The target was a type II toxin-antitoxin system RelE/ParE family toxin from Parabacteroides johnsonii.

Target sequence: MVEVNSIRWKDGALDDLTTIAQWYSNDDRPQVAEKIVAEILHSIDLLMTNPCMGRVDILLSDDTMRYRSFVAHPYYKIIYYTDDTNHVVHIMAIWDCRRDIASMKDLLSR

Starting nanobody, numbered sequentially along the chain: QVQLVQSGGGLVQAGGSLRLSCAASVRNSTPFLMGWYRQAPGKQRELVADIFLNGTTLYADSGKGRFTISRDNAKNTVYLQMNRLKPEDTAVYYCHALGRDTRTGSAWGQGTQVTVSS

This is the structural model for those sequences.
């Protein structure tokens, strides 16, 4: 397993993080938002030394793109792929596990 | 490529105030998220506050109502105003930043000691 030199966030993934924070803040549950954001960021930092910790997501992947995912919180999973040539992990989305798979495929094409 | 330089810590009596600053050295972009964590001796590092580029703020319960996070995007600087300090606020405070071009995940400052005496 090759360690990662950097993590790159897609703009959509940054937007997902902001949307999560705003949703709980608007629902008068800001302490839930702070915990979830912290857990997500911690889990993403673990990819620096464990880039293959997420399983290959067969439903999202095809011959051209091999997406990995792991659950960072019971409600949220991280969608990413690894660029082994450049030692980069690309964070593609933070997905609400309660939403259907067709919606997730649309987000990845953003 | 983001370097974070912290200032503003020190020793203060209980009930006092401190303002922490953290300046980001960035190229071509303003950090998307900036904020503060703290770690007391023998404890795990915990979130204190975050502020997003769009102004959304998150606060941990420990400092809620006493701490205010703000940012000056022209200076790429985040501030934590800490009022009514308690001895249990004693910790090393770390700023962090996340940019879309951050190459190593979240960037972290060097840490600054805050000590609140009775």
């Amino acid at each position: 397993m090759v360690e990662v030199n950097s993590i790159r966030w897609k703009d959509g993934a940054l937007d997902d993080l902001t949307t999560i924070a705003q949703w709980y803040s608007n629902d008068d549950r800001p302490q839930v938002a702070e915990k979830i954001v912290a857990e997500i960021l911690h889990s993403i930092d673990l990819l620096m030394t464990n880039p293959c910790m997420g399983r290959v997501d067969i439903l999202l992947s095809d011959d051209t793109m091999r997406y990995r995912s792991f659950v960072a919180h019971p409600y949220y999973k991280i969608i990413y792929y690894t660029d082994d040539t450049n030692h980069v992990v690309h964070i593609m989305a933070i997905w609400d596990c309660r939403r259907d798979i067709a919606s997730m495929k649309d987000l990845l094409s953003r | 490529q983001v370097q974070l330089v912290q200032s503003g810590g020190g020793l203060v009596q209980a009930g006092g105030s401190l303002r922490l600053s953290c300046a980001a050295s960035v190229r071509n972009s303003t950090p998307f998220l900036m904020g503060w964590y703290r770690q007391a001796p023998g404890k795990q590092r915990e979130l204190v506050a975050d502020i997003f580029l769009n102004g959304t703020t998150l606060y941990a319960d420990s400092g809620k109502g006493r701490f205010t996070i703000s940012r000056d995007n022209a200076k790429n600087t985040v501030y934590l105003q800490m009022n009514r300090l308690k001895p249990e606020d004693t910790a090393v405070y770390y700023c962090h930043a996340l940019g879309r071009d951050t190459r190593t995940g979240s960037a972290w400052g060097q840490g600054t000691q805050v000590t609140v005496s009775s």

All structures and effects on binding were computed from a model's assessment of the interface, not measured.

### Trial 1: Position 102

Thr102→Tyr replaced a CDR3 residue that only grazed target Ile7 and Arg8. Against the baseline, here the starting design, predicted binding was about equivalent, and the substitution was not kept. Tyr102 merely brushed target Ile7, so the added ring apparently found little to grip.

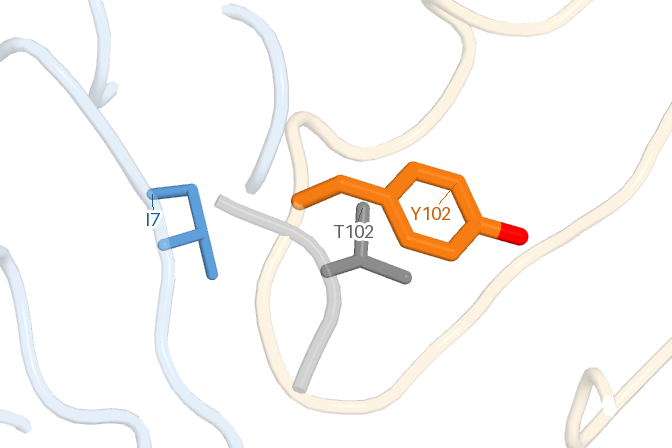
Thr102→Tyr beside target Ile7, with the old side chain in gray, the new one in orange and target residues in blue. Here and below, any dashes link polar atoms that lie close in one sampled model; the description keeps to bonds found in a majority of the models.

### Trial 2: Positions 58, 96 and 105

Leu58→Tyr, His96→Trp and Gly105→Lys were made together. Leu58, in CDR2, had rested against target Ala21, Ala33, Glu34 and Val37. In CDR3, His96 had no lasting contact, and Gly105 skimmed target Ile7 and Asp45. The combination gave a worse predicted binder. It could not be placed reliably on the target. All three substitutions added bulk, so crowding was plausible, but none could be singled out.

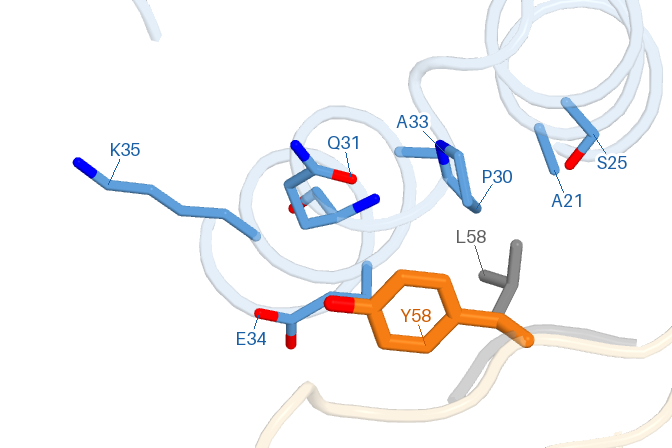
Leu58→Tyr, overlaid on the earlier pose, near target Ala21, Ala33 and Glu34.

### Trial 3: Positions 32, 56 and 101

This trial combined Phe32→Leu, Thr56→Gln and Asp101→Trp. Phe32, in CDR1, had leaned on target Leu14; Thr56, in CDR2, had hydrogen-bonded to target Gln22; and Asp101, in CDR3, had scarcely reached target Arg8. Modeling suggested that the binder lost a great deal of affinity. No dependable pose emerged. Disturbing a hydrophobic contact and a hydrogen bond at once may have been too costly, though Trp101 could also have contributed.

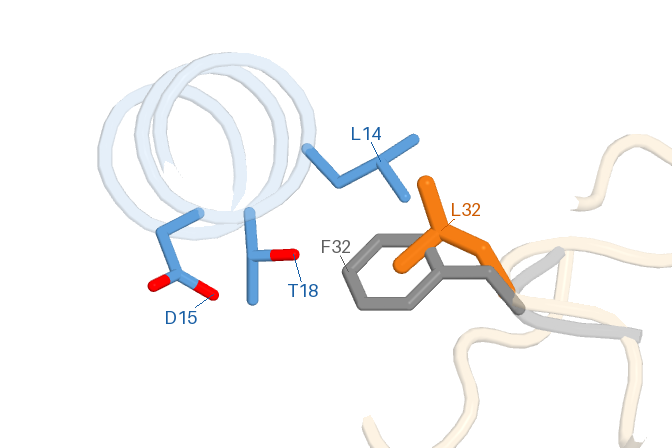
Phe32→Leu, overlaid on the earlier pose, near target Leu14, Asp15 and Thr18.

### Trial 4: Position 104

Thr104→Val exchanged a hydroxyl for a methyl group where CDR3 lightly touched target Asn5, Ser6 and Ile7. Predicted binding roughly matched the baseline, which stood. Val104 made no persistent contact, suggesting that this side chain contributed little.

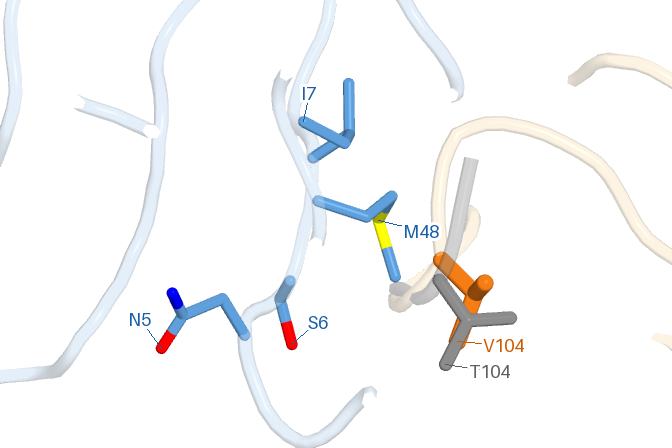
Thr104→Val near target Asn5, Ser6 and Ile7.

### Trial 5: Position 96

His96→Leu altered a residue at the base of CDR3 that had no stable contact with the target. The result was a worse binder in the prediction. Its pose was uncertain, and no lost contact explained the decline. Since the Trp96 variant had also fared poorly, histidine may have helped support the loop.

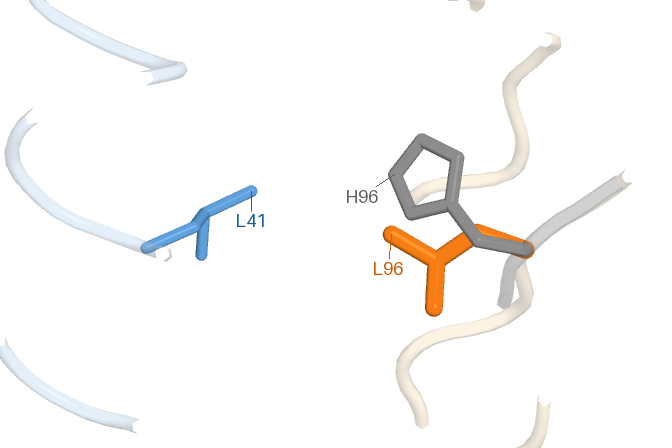
His96→Leu, overlaid on the earlier pose, with target Leu41.

### Trial 6: Position 103

Arg103→His replaced a CDR3 residue that lay against target Ser6, hydrogen-bonded through backbone atoms with target Ser6 and Ile7, and brought its positive charge near target Arg8. Modeling suggested that the binder retained about the same affinity, and the baseline was unchanged. His103 still lay against target Ser6 and paired with its backbone. Relief from charge repulsion may have offset the lost bond to target Ile7.

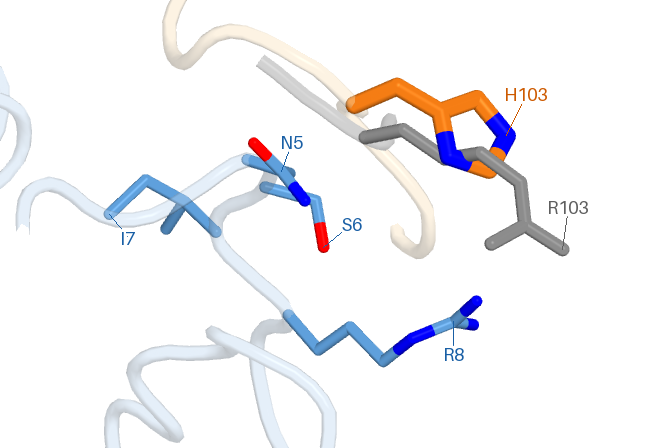
Arg103→His beside target Ser6, Ile7 and Arg8.

### Trial 7: Position 58

Leu58→Gln changed the residue nestled among target Ala21, Ala33, Glu34 and Val37. Relative to the baseline, predicted binding was far weaker. The model found no convincing pose. This largely nonpolar patch between two helices probably suited leucine better than an amide, which must shed water and find new hydrogen-bond partners when buried.

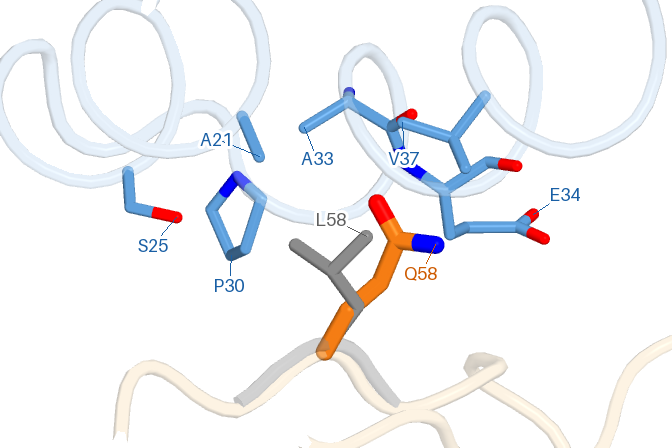
Leu58→Gln, overlaid on the earlier pose, among target Ala21, Ala33, Glu34 and Val37.

### Trial 8: Position 52

Phe52→Met removed a CDR2 ring that had covered target Leu17, Thr18 and Ala21. This made a much worse predicted binder. Its position on the target was unresolved. Methionine is also hydrophobic, so the helix surface seemed to need the breadth and rigidity of the ring as well.

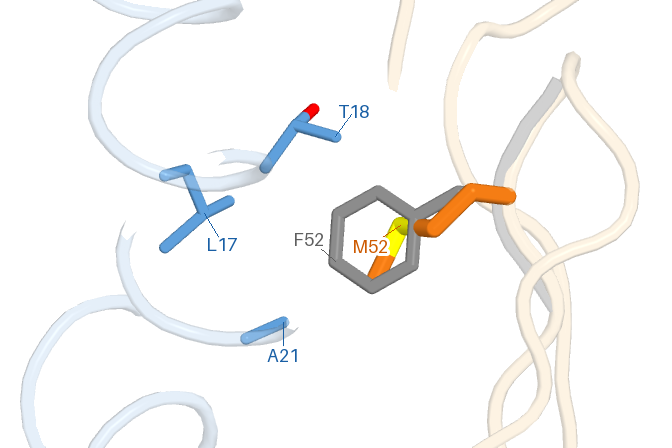
Phe52→Met, overlaid on the earlier pose, facing target Leu17, Thr18 and Ala21.

### Trial 9: Position 32

Phe32→Tyr added a hydroxyl to the ring resting on target Leu14. Modeling suggested that the binder gained affinity, and this variant became the baseline. Tyr32 kept that contact while also touching and hydrogen-bonding to target Asp15. In CDR2, Asn54 took over from Thr56 in bonding to target Gln22. Tyrosine probably suited this boundary between nonpolar and polar surface because it could engage both.

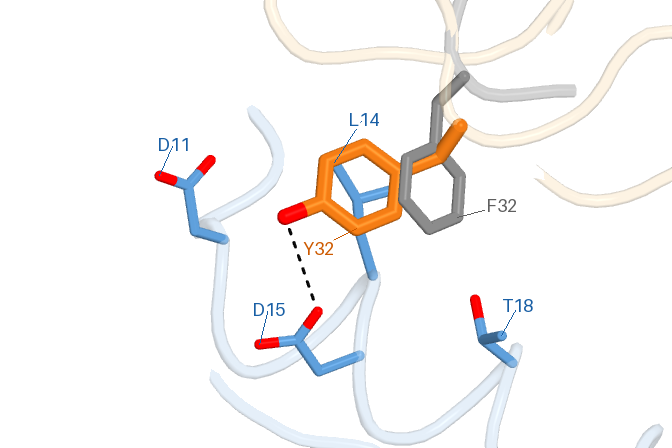
Phe32→Tyr beside target Leu14 and Asp15.

### Trial 10: Positions 32, 54 and 103

Tyr32→Lys, Asn54→Gly and Arg103→Asn came together. Tyr32 had engaged target Leu14 and Asp15, Asn54 target Thr18 and Gln22, and Arg103 the backbone of target Ile7. Compared with the baseline, computed binding was far weaker. Lys32 stayed on target Leu14 and formed a salt bridge with target Asp15, while Gly54 lost contact. Asn103 made backbone hydrogen bonds with target Ser6 and Arg8, and binder Thr104 and Gly105 gained contacts along that strand. These additions apparently could not offset the losses, perhaps chiefly the ring and the Asn54 side chain.

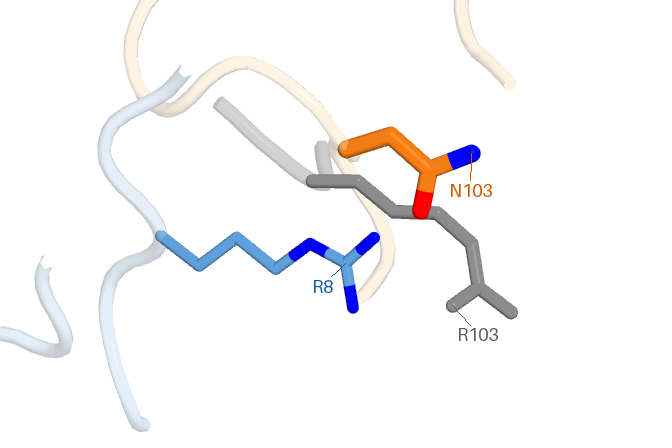
Arg103→Asn near target Arg8, with the earlier binder overlaid on the new pose.

### Trial 11: Positions 58, 98 and 103

The substitutions were Leu58→Met, Leu98→Met and Arg103→Val. In the baseline, Leu58 touched target Ala33, Leu98 in CDR3 pressed on target Trp9 and Leu14, and Arg103 paired with the backbone of target Ile7. The set yielded a much worse predicted binder. No trustworthy pose was obtained. Flexible methionines may have fitted less snugly than the leucines, but the three effects could not be separated.

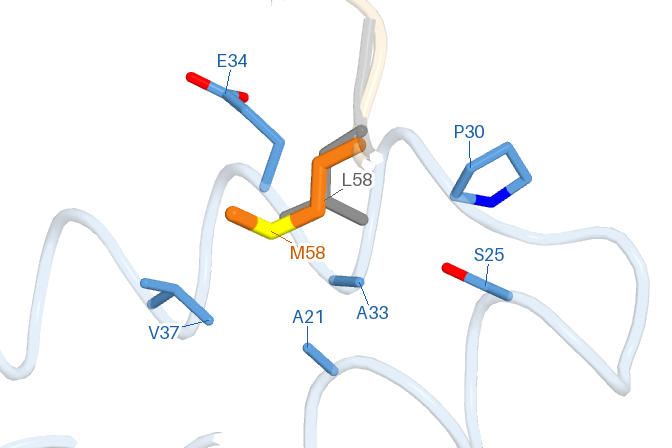
Leu58→Met near target Ala21, Ala33, Glu34 and Val37.

### Trial 12: Position 52

Phe52→Asp put a carboxylate in place of the ring that now spanned target Leu17, Thr18, Ala21 and Val37. Modeling suggested a large loss of affinity. The variant had no well-defined pose. A short, charged side chain would cover little of this patch and be costly to bury, reinforcing the case for a broad hydrophobic group.

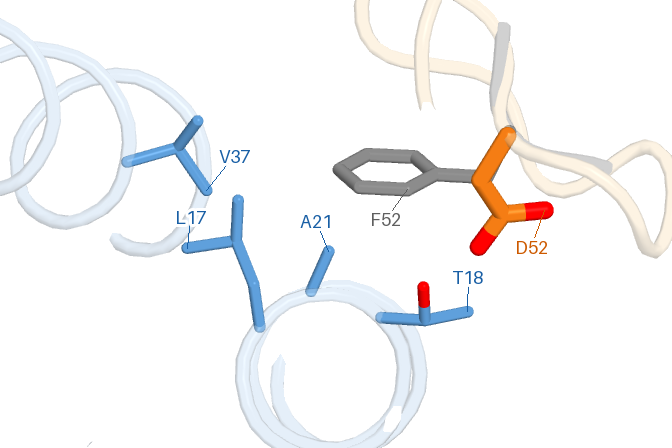
Phe52→Asp, overlaid on the earlier pose, facing target Leu17, Thr18, Ala21 and Val37.

### Trial 13: Position 102

Thr102→Ser removed a methyl group from a residue in only glancing contact with target Ile7. Against the baseline, predicted binding was far weaker. Ser102 paired with the backbone of target Ile7, but Arg103 lost its own bond there, and Tyr32 no longer rested on target Asp15. Serine favors extended conformations less than threonine or the previously tolerated tyrosine, so the loop may have rearranged. The contacts alone did not explain so large a drop.

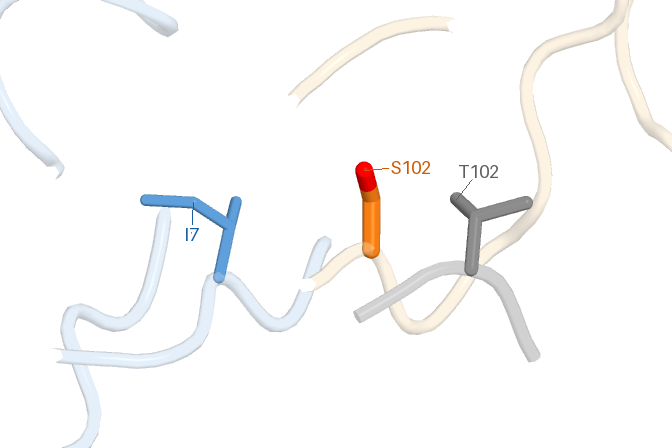
Thr102→Ser beside target Ile7.

### Trial 14: Position 32

Tyr32→Met replaced the residue that touched target Leu14 and hydrogen-bonded to target Asp15. The prediction was for a worse binder. Met32 preserved only the contact with target Leu14, suggesting that hydrophobicity alone supplied just part of what tyrosine offered.

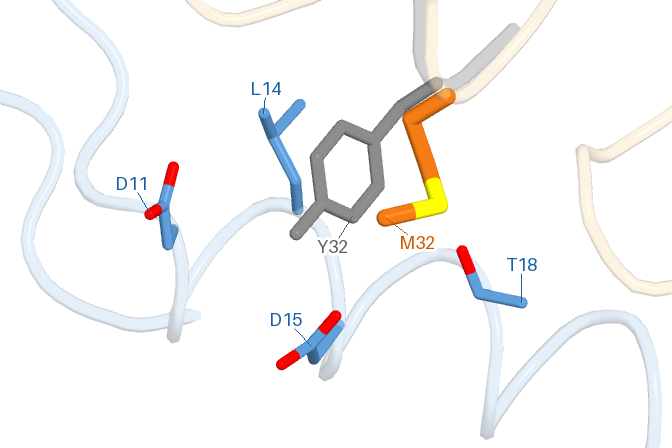
Tyr32→Met beside target Leu14 and Asp15.

### Trial 15: Positions 98, 99 and 101

Leu98→Tyr, Gly99→Asp and Asp101→Glu all fell in CDR3. Leu98 had pressed on target Trp9 and Leu14, Gly99 had grazed the same pair, and Asp101 had no consistent partner. Modeling suggested that the binder gained affinity, and all three entered the baseline.

Tyr98 hydrogen-bonded to target Trp9 and lay against both it and target Leu41. Glu101, one carbon longer than aspartate, formed a salt bridge with target Arg8, while Asp99 made no lasting contact. The pose also shifted: Tyr32 left target Asp15 for hydrogen bonds with target Thr18 and the backbone of target Leu14, and Phe52 moved off target Leu17. Tyr98 and Glu101 were plausible contributors, although neither substitution was tested alone.

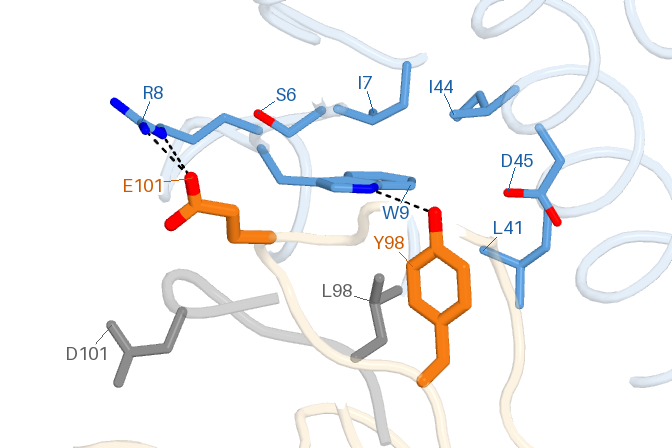
Leu98→Tyr and Asp101→Glu near target Arg8, Trp9 and Leu41.

### Trial 16: Position 106

Ser106→Ile changed a CDR3 residue that had hardly touched target Asp45. Predicted binding was stronger than the baseline's, and the substitution was carried forward. Ile106 settled against target Leu41, probably extending the hydrophobic contact that Tyr98 made with the same residue.

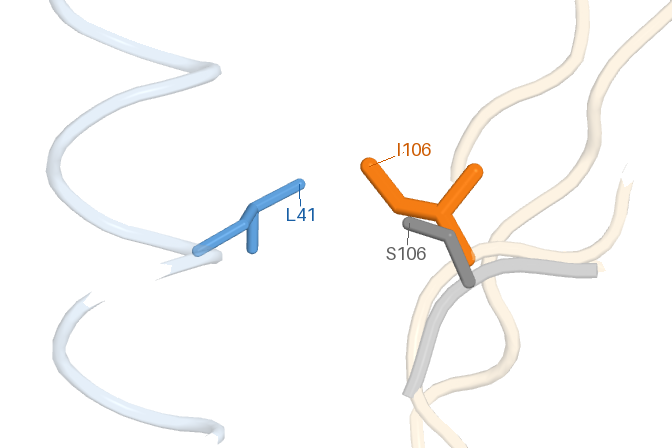
Ser106→Ile beside target Leu41.

### Trial 17: Position 98

Tyr98→Trp enlarged the ring that hydrogen-bonded to target Trp9 and touched target Leu41. This produced a much worse predicted binder. Trp98 contacted target Trp9, Leu14 and Leu41 but lacked the hydrogen bond. Glu101 lost its salt bridge, and Tyr32 lost its contact with target Leu17 and its bond to the backbone of target Thr18. The bulkier ring seemed to gain local packing at its neighbors' expense.

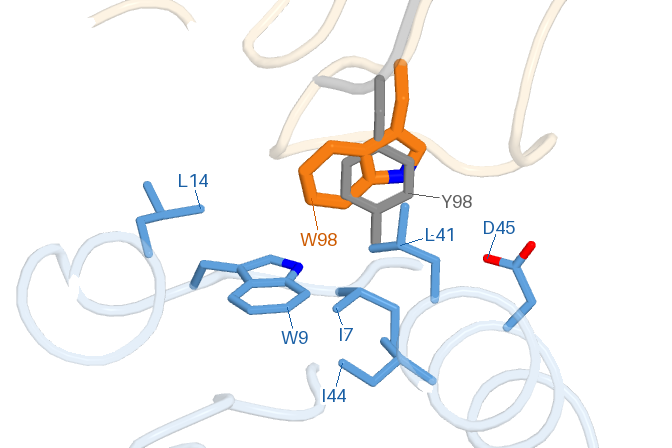
Tyr98→Trp among target Trp9, Leu14 and Leu41.

### Trial 18: Positions 32, 57 and 106

Tyr32→Val, Thr57→Lys and Ile106→Phe were introduced together. Tyr32 had engaged target Leu14, Leu17 and Thr18; Thr57, in CDR2, had skimmed target Ser25; and Ile106 had rested on target Leu41. Modeling suggested that the binder lost considerable affinity. Val32 reached only target Leu14, whereas Lys57 and Phe106 kept their predecessors' contacts. Binder Phe52 and Asp61 gained contacts, and framework Tyr37 stopped packing against target Glu34. Losing the Tyr32 hydrogen bonds was a likely cause, though it was not isolated.

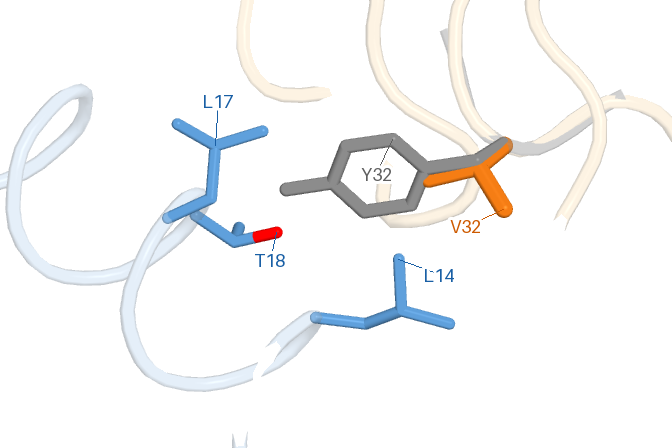
Tyr32→Val near target Leu14, Leu17 and Thr18.

### Trial 19: Positions 59, 101 and 102

This trial joined Tyr59→Leu, Glu101→Ile and Thr102→Asp. Tyr59, in CDR2, had brushed target Pro30, Glu101 had formed the salt bridge with target Arg8, and Thr102 had paired with the backbone of target Ile7. Relative to the baseline, predicted binding was weaker. Leu59 remained peripheral, and Ile101 touched target Arg8 without a charge to offer. Asp102 kept the backbone bond but sat near the similarly charged target Asp45. Binder Thr57 and Leu58 gained contacts, while Thr56 lost a hydrogen bond to target Gln22. Poorer charge matching probably contributed to the decline.

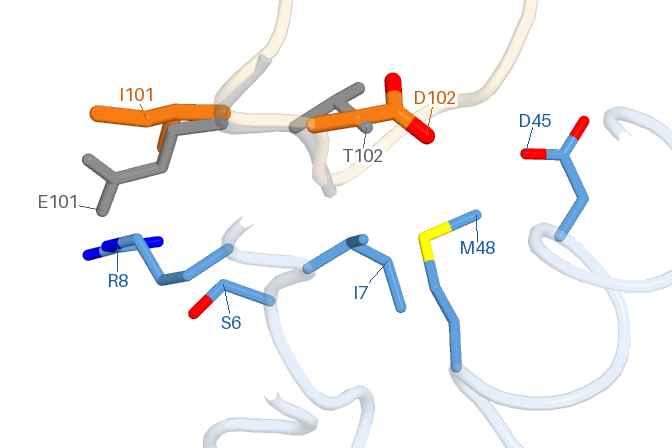
Glu101→Ile and Thr102→Asp near target Ile7, Arg8 and Asp45.

### The resulting design

The best design came from trial 16 and carried Phe32→Tyr, Leu98→Tyr, Gly99→Asp, Asp101→Glu and Ser106→Ile. It was predicted to bind far better than the starting nanobody, with a confidently modeled interface.

Final sequence: QVQLVQSGGGLVQAGGSLRLSCAASVRNSTPYLMGWYRQAPGKQRELVADIFLNGTTLYADSGKGRFTISRDNAKNTVYLQMNRLKPEDTAVYYCHAYDRETRTGIAWGQGTQVTVSS

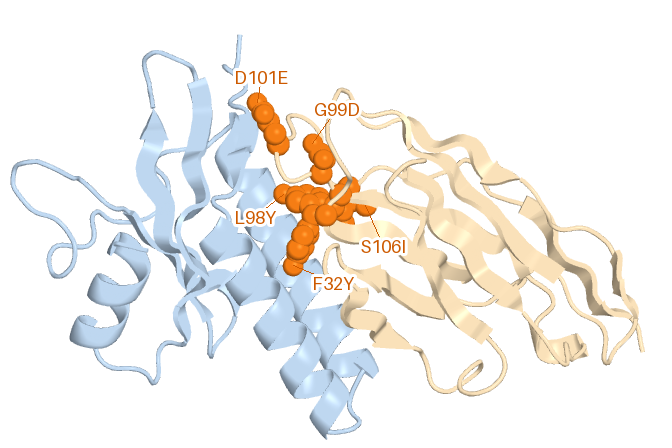
The final complex, with the target in pale blue, the binder in pale orange and the substituted side chains as orange spheres.

Along the target's helices, the predictions favored tyrosine at binder position 32, covering target Leu14 and Leu17 while hydrogen-bonding to target Thr18. They favored phenylalanine at 52 over target Thr18 and Ala21, leucine at 58 against target Ala33, and isoleucine at 106 on target Leu41. Polar contacts bordered these: binder Thr56 with target Gln22, and framework Tyr37 and Lys64 with target Glu34 and Asp28, respectively.

Along the target's strand, the favored CDR3 offered tyrosine at 98 for target Trp9 and Leu41, backbone hydrogen bonds from positions 100 and 102, and complementary charges: binder Arg100 for target Asp11 and binder Glu101 for target Arg8. Binder positions 103 and 104 each tolerated a single substitution without predicted benefit.

The predictions disfavored removing the ring at binder position 32 or 52, putting a polar side chain at 58, enlarging 98 to tryptophan, replacing His96 and trimming Thr102 to serine. A negative charge near target Asp45 was also suspect, though it was tested only in combination.